Researcher: The binder covers a mostly stranded face of the target, where aromatic and aliphatic side chains sit among acidic ones. The target is a spore-associated protein from Nocardiopsaceae, and the binder is a 77-residue minibinder. These are the two starting sequences.

Target: MVTAGLVLSANTAAYGDEAQAVQVCNSESSGETNYEWLESLTIPDGLGTVHLLWDDTTGTNCAMTFGSVSGRTYMDVGLQHTGGDNAVWDHGDFTQYAGPVYLEANFVCVDYTGAVGDRSAIDENRRCGGNPGLE
Starting binder: MTKEEALKKLKEIEEFLEKNKDKLPKAILYGTAMDMLEDLADNYGEDDPEVMKEYEKLEKKLDKLSKEIWEEYRKLQ

Folding the sequences together gives this model.
């Protein structure tokens, strides 16, 4: 199913980076959210970046992969609980990004990954804290 | 869609996975199957036990495929 470029609104100000990921993660969420950027992974050969975000209201991670490519290119993004079996993914031939994908991860570490073309980046066992009332 | 149509679509997804398991990259295979399941979920809203059983069977296959994709990406690092 192709959703026309309305989710890719031209009023995003960023170059397919942190700020655009924030806007997309919030705009495509089904409720009131305040996703904020946490960290990123660099996909080799300058092909793209995987972003991990967090919404404190819902205790949910959002992940996206942004390509730094010309034209439609295979991209994906994956997000799962560390040690779990509940991955969420988005895959396709895209011009800008894969995702967003969402996973509730309150007090649970996550693994995340993404690919552009035949290159990928992955990190695991991230962001294990989630209790907003504890330091 | 009807129960019979839902069961037919679930069988088609299973057959797609089996037919193409050695012909397509795992990520493409997974993504295509998930798109087909999303289309089914958008058009069938009942909790029929037979449909649920077949749906869960496919979910198990896709979970395995997801784990294989994660392993592939770990090795590429």
């Amino acid at each position: 199913m192709v959703t026309a470029g309305l989710v890719l609104s031209a009023n995003t100000a960023a170059y397919g980076d942190e700020a655009q990921a924030v806007q997309v993660c919030n705009s495509e969420s089904s409720g009131e959210t305040n996703y904020e950027w946490l960290e990123s992974l660099t996909i080799p050969d300058g092909l793209g970046t995987v972003h991990l975000l967090w919404d404190d209201t819902t205790g949910t991670n959002c992940a996206m992969t942004f390509g730094s490519v010309s034209g439609r290119t295979y991209m994906d993004v994956g997000l799962q609980h560390t040690g779990g079996d509940n991955a969420v993914w988005d895959h396709g031939d895209f011009t800008q990004y894969a995702g967003p994908v969402y996973l509730e991860a309150n007090f649970v570490c996550v693994d995340y990954t993404g690919a552009v073309g035949d290159r990928s980046a992955i990190d695991e066992n991230r962001r294990c804290g989630g209790n907003p009332g504890l330091e | 869609m009807t129960k019979e149509e839902a069961l037919k679509k679930l069988k088609e997804i299973e057959e797609f996975l089996e037919k193409n398991k050695d012909k397509l990259p795992k990520a493409i295979l997974y993504g295509t199957a998930m798109d087909m399941l999303e289309d089914l979920a958008d058009n069938y809203g009942e909790d029929d036990p037979e449909v649920m059983k077949e749906y869960e069977k496919l979910e198990k296959k896709l979970d395995k495929l997801s784990k294989e994709i994660w392993e592939e990406y770990r090795k590429l690092q």

Modeller: Every structure and every statement about binding here is computed from predictions; nothing is measured. In the starting model, helices 2 and 3 of the binder make nearly all the contacts, and binder Trp70 on helix 3 has the broadest footprint. This starting design is the first reference.

Researcher: Take a candidate with two helix 3 mutations, p.Trp70Phe and p.Arg74Leu. Binder Trp70 packs against target Gly78, Leu79, Trp89, Asp111, Tyr112, Thr113 and Ile122, and both packs on and hydrogen-bonds to target Gln80. Binder Arg74 forms a salt bridge with target Glu124. What happens?

Modeller: The predicted effect is strongly positive, so both mutations enter the reference. Phe70 keeps most of the packing but loses target Tyr112 and the hydrogen bond to Gln80. Leu74 touches target Ile122 as well as Glu124. Elsewhere, binder Asp35 and the backbone of binder Gly31 now hydrogen-bond to target His91. A nonpolar Leu plausibly suits Ile122, but the two mutations arrive together, so neither can take the credit.

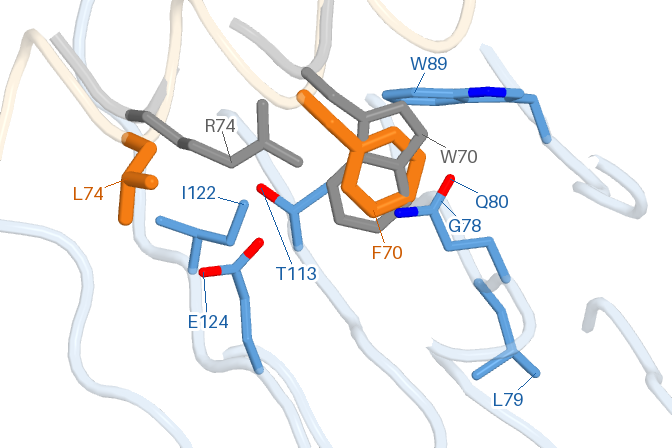
Binder p.Trp70Phe and p.Arg74Leu, old side chains in gray and new ones in orange, with target residues including Gln80, Trp89, Ile122 and Glu124 in blue. The close-ups each come from a single predicted structure, whose polar contacts are dashed; a bond that most other predictions lack is treated as absent in the text.

Researcher: Next, p.Tyr73Met with p.Leu74Arg. Binder Tyr73, on helix 3, hydrogen-bonds to target Asp76 and packs on Asp76, Trp89, Thr113, Ala115 and Ser120. Binder Leu74 lies against target Ile122 and Glu124.

Modeller: Predicted affinity decreases sharply, and the reference stands. The model places this candidate too uncertainly for its new contacts to be read. Met cannot replace the hydrogen bond from Tyr73 to Asp76, which may contribute, but the pair leaves the cause unresolved.

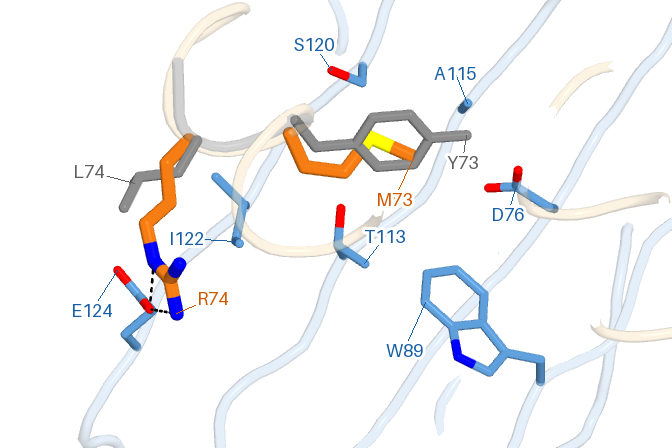
Binder p.Tyr73Met and p.Leu74Arg, shown with target residues including Asp76, Thr113, Ile122 and Glu124.

Researcher: What about p.Ile69Arg with p.Tyr73Leu? Binder Ile69 packs on target Trp89 from helix 3, and Tyr73 has the contacts just described.

Modeller: This is a much poorer predicted binder than the reference, which is kept. Again the pose is not dependable. Arg brings charge to a nonpolar contact with Trp89, while Leu removes a polar group near Asp76. Either could hurt, and this candidate cannot separate them.

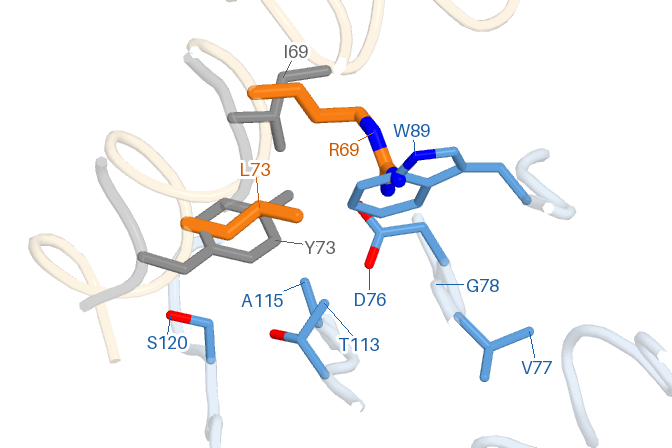
Binder p.Ile69Arg and p.Tyr73Leu, laid onto the earlier design's pose, with target residues including Asp76, Trp89 and Thr113.

Researcher: Consider p.Ser66Met plus p.Phe70Met. Binder Ser66 hydrogen-bonds to target Trp89. Binder Phe70 packs on target Gly78, Leu79, Gln80, Trp89, Asp111, Thr113 and Ile122.

Modeller: The combination is computed to be highly unfavorable, so neither mutation is carried forward. No reliable arrangement emerges for either Met. The pair gives up a hydrogen-bonding side chain and an aromatic ring at once, and the share of each is unknown.

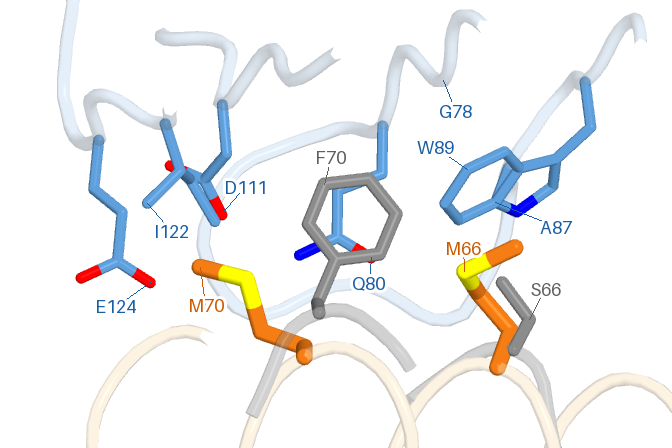
Binder p.Ser66Met and p.Phe70Met, laid onto the earlier design's pose, with target residues including Gln80, Trp89 and Ile122.

Researcher: Now p.Phe70Lys alone, at that same broad packing site.

Modeller: Predicted binding is greatly reduced, and Phe70 stays in the reference. The model gives no trustworthy contacts for Lys70. The likely reason is polarity: a charged, flexible chain is a poor substitute for an aromatic ring on a largely nonpolar surface.

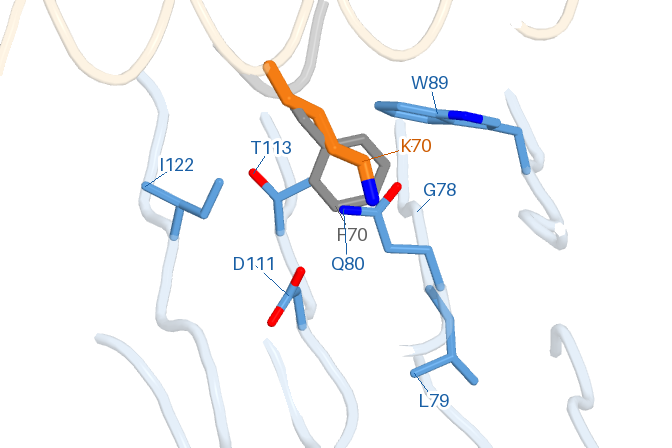
Binder p.Phe70Lys, laid onto the earlier design's pose, with target residues including Leu79, Trp89 and Ile122.

Researcher: Move to helix 2 and p.Asp35Ser. Binder Asp35 hydrogen-bonds to target His91.

Modeller: Predicted affinity decreases, though less drastically, and Asp35 is retained. Ser35 has no lasting contact with the target, and the hydrogen bond from the Gly31 backbone to His91 also disappears. Binder Tyr30 gains packing on His91. The shorter, uncharged Ser probably cannot replace what Asp offers this histidine.

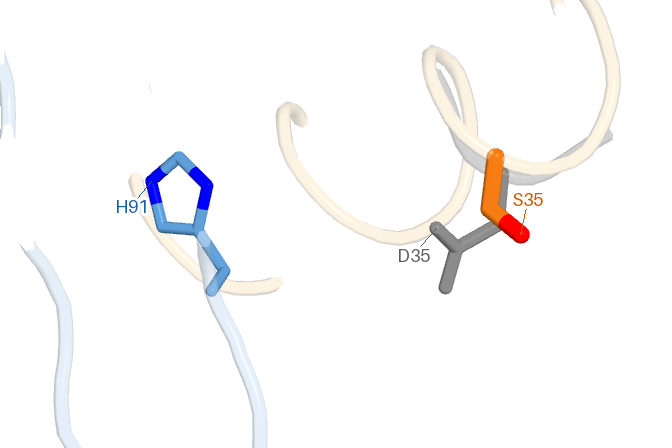
Binder p.Asp35Ser, shown with target His91.

Researcher: Back on helix 3, consider p.Asp63Lys. Binder Asp63 sits near target Asp85, with only slight contact.

Modeller: This candidate is a better predicted binder, and p.Asp63Lys joins the reference. Lys63 packs on target Asp85, and binder Lys67 packs there too. Charge offers a simple explanation: a positive side chain replaces a negative one beside an acidic target residue.

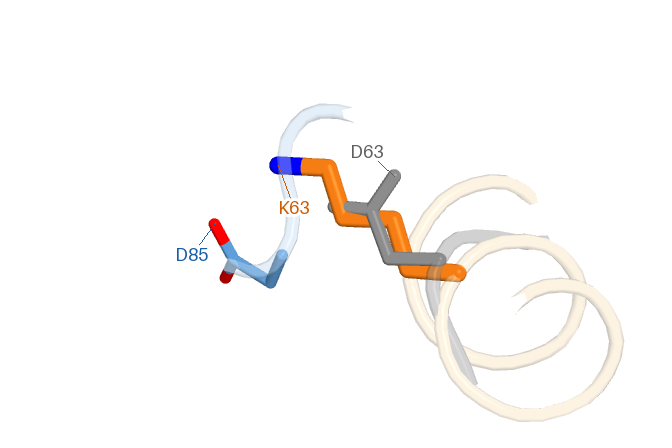
Binder p.Asp63Lys, shown with target Asp85.

Researcher: And p.Leu74Glu, where binder Leu74 packs on target Ile122 and Glu124?

Modeller: The predicted effect is strongly negative, so Leu74 remains. Glu74 still touches target Glu124 but loses Ile122. Two negative charges close together probably repel, and the nonpolar contact is gone.

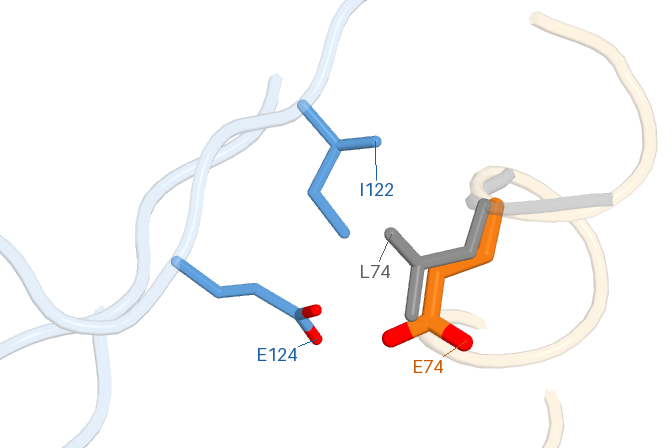
Binder p.Leu74Glu, shown with target Ile122 and Glu124.

Researcher: Then p.Gly31Ala with p.Lys67Leu. The side of binder Gly31 has little contact with target His91, although its backbone hydrogen-bonds there. Binder Lys67 hydrogen-bonds to the backbone of target Gly84 and packs on Asp85.

Modeller: Predicted binding falls heavily, and the reference is unchanged. The modelled pose is too unsure to show where either new residue goes. Leu cannot supply the charge or hydrogen bond of Lys67, a plausible loss beside Asp85, but the effect of Ala31 is not isolated.

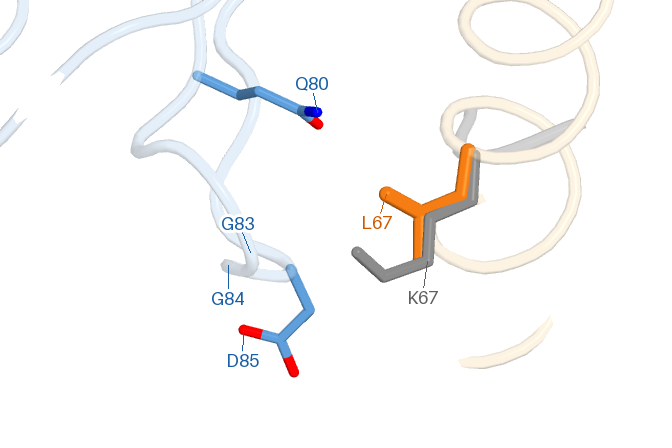
Binder p.Lys67Leu, laid onto the earlier design's pose, with target residues including Gly84 and Asp85.

Researcher: Try p.Ile69Arg as a single mutation, at the contact with target Trp89.

Modeller: Alone, it is computed to be highly unfavorable, and Ile69 is kept. No contacts can be assigned to Arg69 with confidence. A charged side chain is probably ill suited to the nonpolar packing that Ile provides against Trp89.

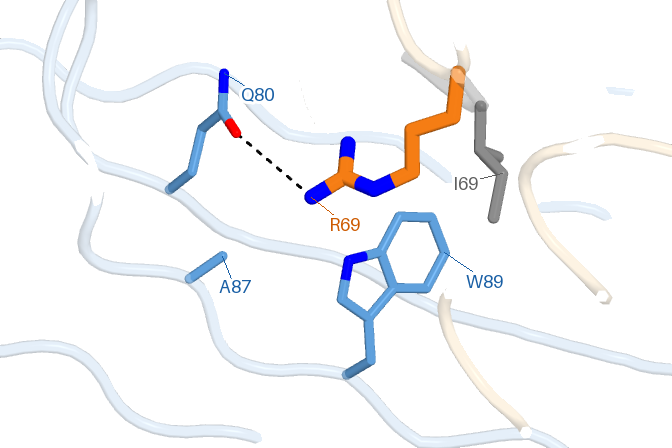
Binder p.Ile69Arg, shown with target Gln80, Ala87 and Trp89.

Researcher: What does p.Lys67Glu do, given that Lys67 contacts target Gly84 and Asp85?

Modeller: It makes a poorer predicted binder, so Lys67 stays. Glu67 retains only faint contact with Gly84 and Asp85, and the hydrogen bond is lost. Like charges at Glu67 and target Asp85 are the probable problem.

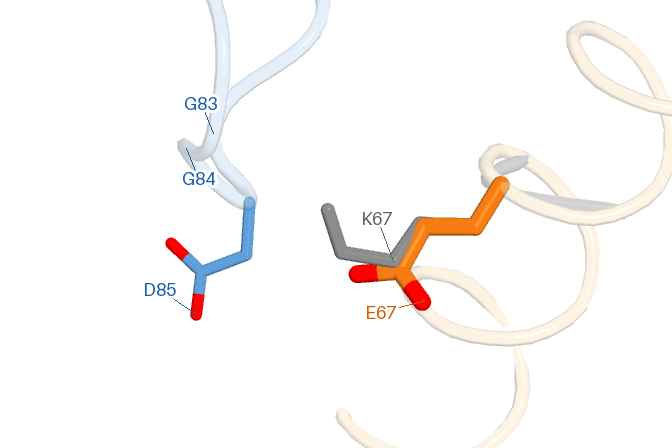
Binder p.Lys67Glu, shown with target Gly83, Gly84 and Asp85.

Researcher: On helix 2, p.Ala27Ile enlarges a residue that only grazes target Tyr74 and Asp76.

Modeller: Predicted binding is reduced, and Ala27 is retained. Yet Ile27 gains packing on target Trp89 and His91, Lys67 gains a salt bridge with Asp85, and Phe70 reaches Tyr112. The visible loss is binder Ile28's packing on Tyr74. Perhaps the larger side chain disturbs the fit of helix 2, but the contacts alone do not explain the result.

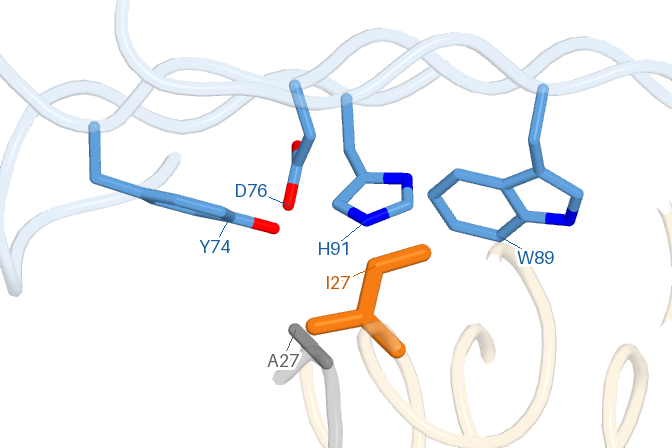
Binder p.Ala27Ile, shown with target Tyr74, Asp76, Trp89 and His91.

Researcher: Consider p.Ile28Leu with p.Phe70Trp. Binder Ile28 packs on target Tyr74, while Phe70 covers its broad site, now including target Ala87.

Modeller: Predicted affinity drops substantially, and neither mutation is kept. Leu28 makes only marginal contact with Tyr74. Trp70 preserves the packing of Phe70, adds Tyr112 and hydrogen-bonds to target Glu124, while binder Tyr73 loses Ile122. More contacts at position 70 do not rescue this candidate. The bulkier Trp may fit less well, but the paired change leaves that open.

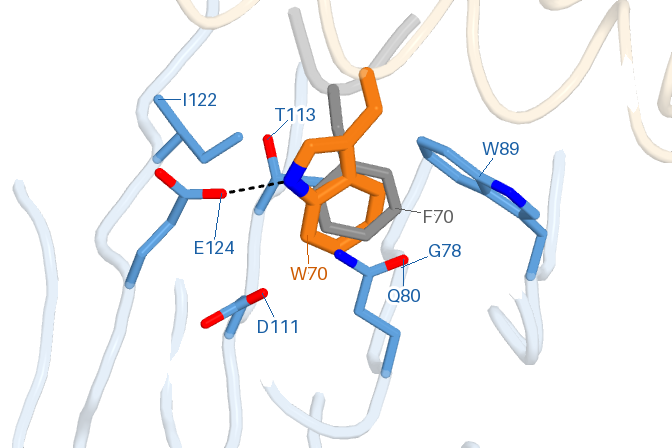
Binder p.Phe70Trp, shown with target residues including Gln80, Trp89, Ile122 and Glu124.

Researcher: Now p.Tyr73Met by itself. In the current reference, Tyr73 hydrogen-bonds to target Asp76 and packs on Asp76, Thr113, Ala115, Ser120 and Ile122.

Modeller: The predicted effect is strongly negative, so Tyr73 stays. The new side chain has no reliably modelled contacts. Met lacks a group to hydrogen-bond with Asp76, which is a likely part of the loss.

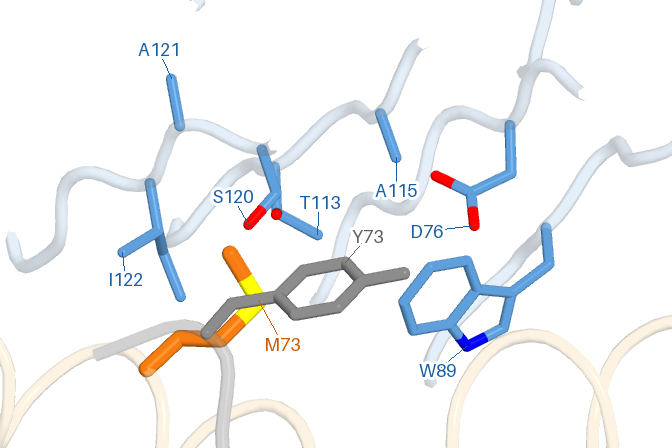
Binder p.Tyr73Met, shown with target residues including Asp76, Thr113, Ser120 and Ile122.

Researcher: And p.Tyr73Arg, at the same contacts?

Modeller: Predicted binding is improved, and Arg73 enters the reference. It forms a salt bridge with target Asp76, hydrogen-bonds to Thr113, and packs on Ser120 and Ile122. Binder Asp35 also packs on His91, and Phe70 on Tyr112. Opposite charge at Asp76 probably helps, though it need not be the whole explanation.

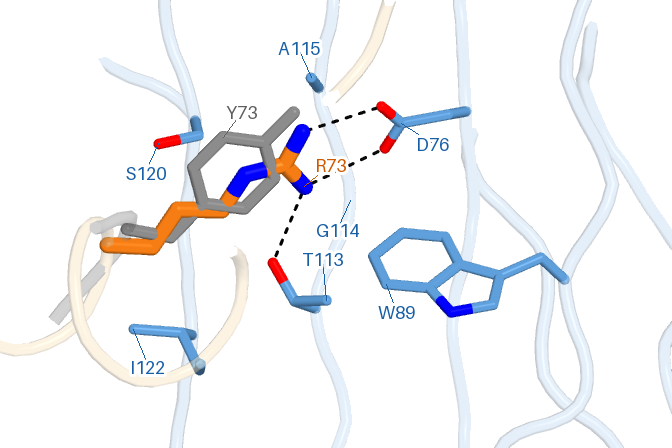
Binder p.Tyr73Arg, shown with target residues including Asp76, Thr113, Ser120 and Ile122.

Researcher: Does p.Arg73Lys, which keeps the positive charge, behave similarly?

Modeller: No; it is a far poorer predicted binder, and Arg73 is kept. Lys73 retains the salt bridge with Asp76, the hydrogen bond to Thr113 and the packing on Ser120 and Ile122, and adds packing on Thr113. Binder Asp35 no longer packs on His91. These contacts do not account for so large a drop; they show only that positive charge is not sufficient here.

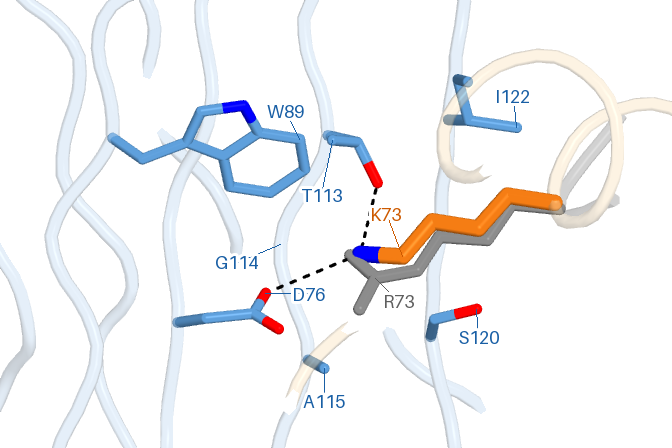
Binder p.Arg73Lys, shown with target residues including Asp76, Thr113, Ser120 and Ile122.

Researcher: Next is p.Leu74Tyr, against target Ile122 and Glu124.

Modeller: Predicted binding is essentially unchanged, so the reference keeps Leu74. Tyr74 touches the same two target residues. Both side chains can offer nonpolar surface to Ile122, which may be why they are nearly interchangeable.

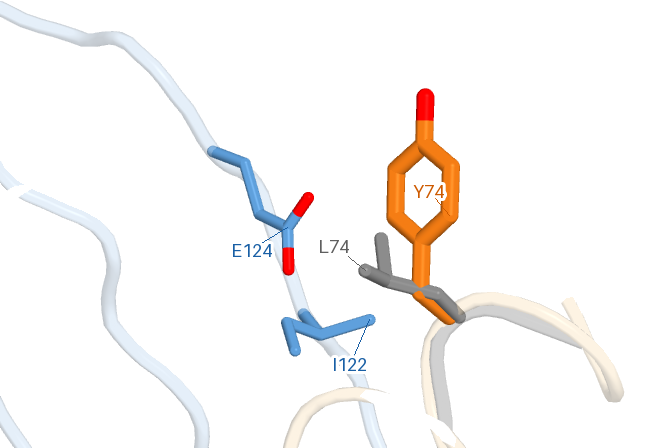
Binder p.Leu74Tyr, shown with target Ile122 and Glu124.

Researcher: Finally, p.Tyr30Ile on helix 2, where Tyr30 packs on target Trp89.

Modeller: Predicted affinity decreases markedly, and Tyr30 stays. Ile30 still packs on Trp89, and binder Ser66 and Arg73 gain packing on Trp89 and Thr113. However, the contacts of Gly31 and Asp35 with target His91 vanish. Loss of the aromatic ring may weaken this part of the interface, although Trp89 itself remains covered.

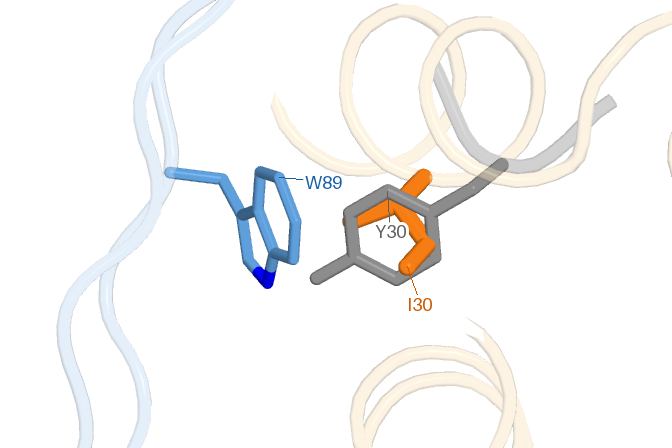
Binder p.Tyr30Ile, shown with target Trp89.

Researcher: Which design is the overall best, and what does this target want from a binder?

Modeller: The best predicted design is the reference that contains p.Asp63Lys, p.Trp70Phe, p.Tyr73Arg and p.Arg74Leu. Overall, it is a far better predicted binder than the starting design.

Final binder: MTKEEALKKLKEIEEFLEKNKDKLPKAILYGTAMDMLEDLADNYGEDDPEVMKEYEKLEKKLKKLSKEIFEERLKLQ

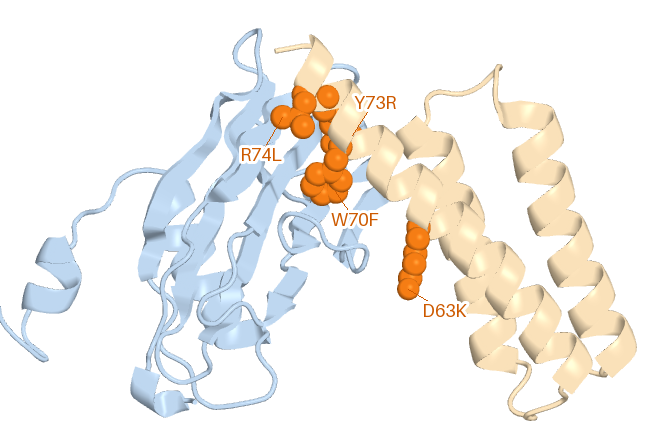
The whole final complex, target in pale blue and binder in pale orange, with the side chains that differ from the start as orange spheres.

Researcher: So what should a designer carry away, position by position?

Modeller: The predictions favor a nonpolar center on helix 3. Position 70 wants an aromatic side chain over target Gln80, Trp89 and Ile122; Lys fails there alone. Phe looks preferable to Trp, but both comparisons involve a second mutation. Position 69 favors Ile against Trp89 and should not carry Arg. Position 74 accepts Leu or Tyr beside Ile122, while Glu is best avoided near Glu124.

Around that center, charge matters. Lys at 63 and 67 suits the surroundings of target Asp85, and acidic residues there are disfavored. Position 73 favors Arg near Asp76, over Tyr, Met and even Lys, so matching the charge is not enough. On helix 2, the predictions favor Tyr30 near Trp89, Asp35 for His91, and a small Ala27.

Some questions remain open. Changes at 28, 31 and 66 are tried only in pairs, so their separate effects are unknown. Counting contacts is also a weak guide: p.Ala27Ile and p.Arg73Lys both keep or gain contacts, yet are predicted to bind less well.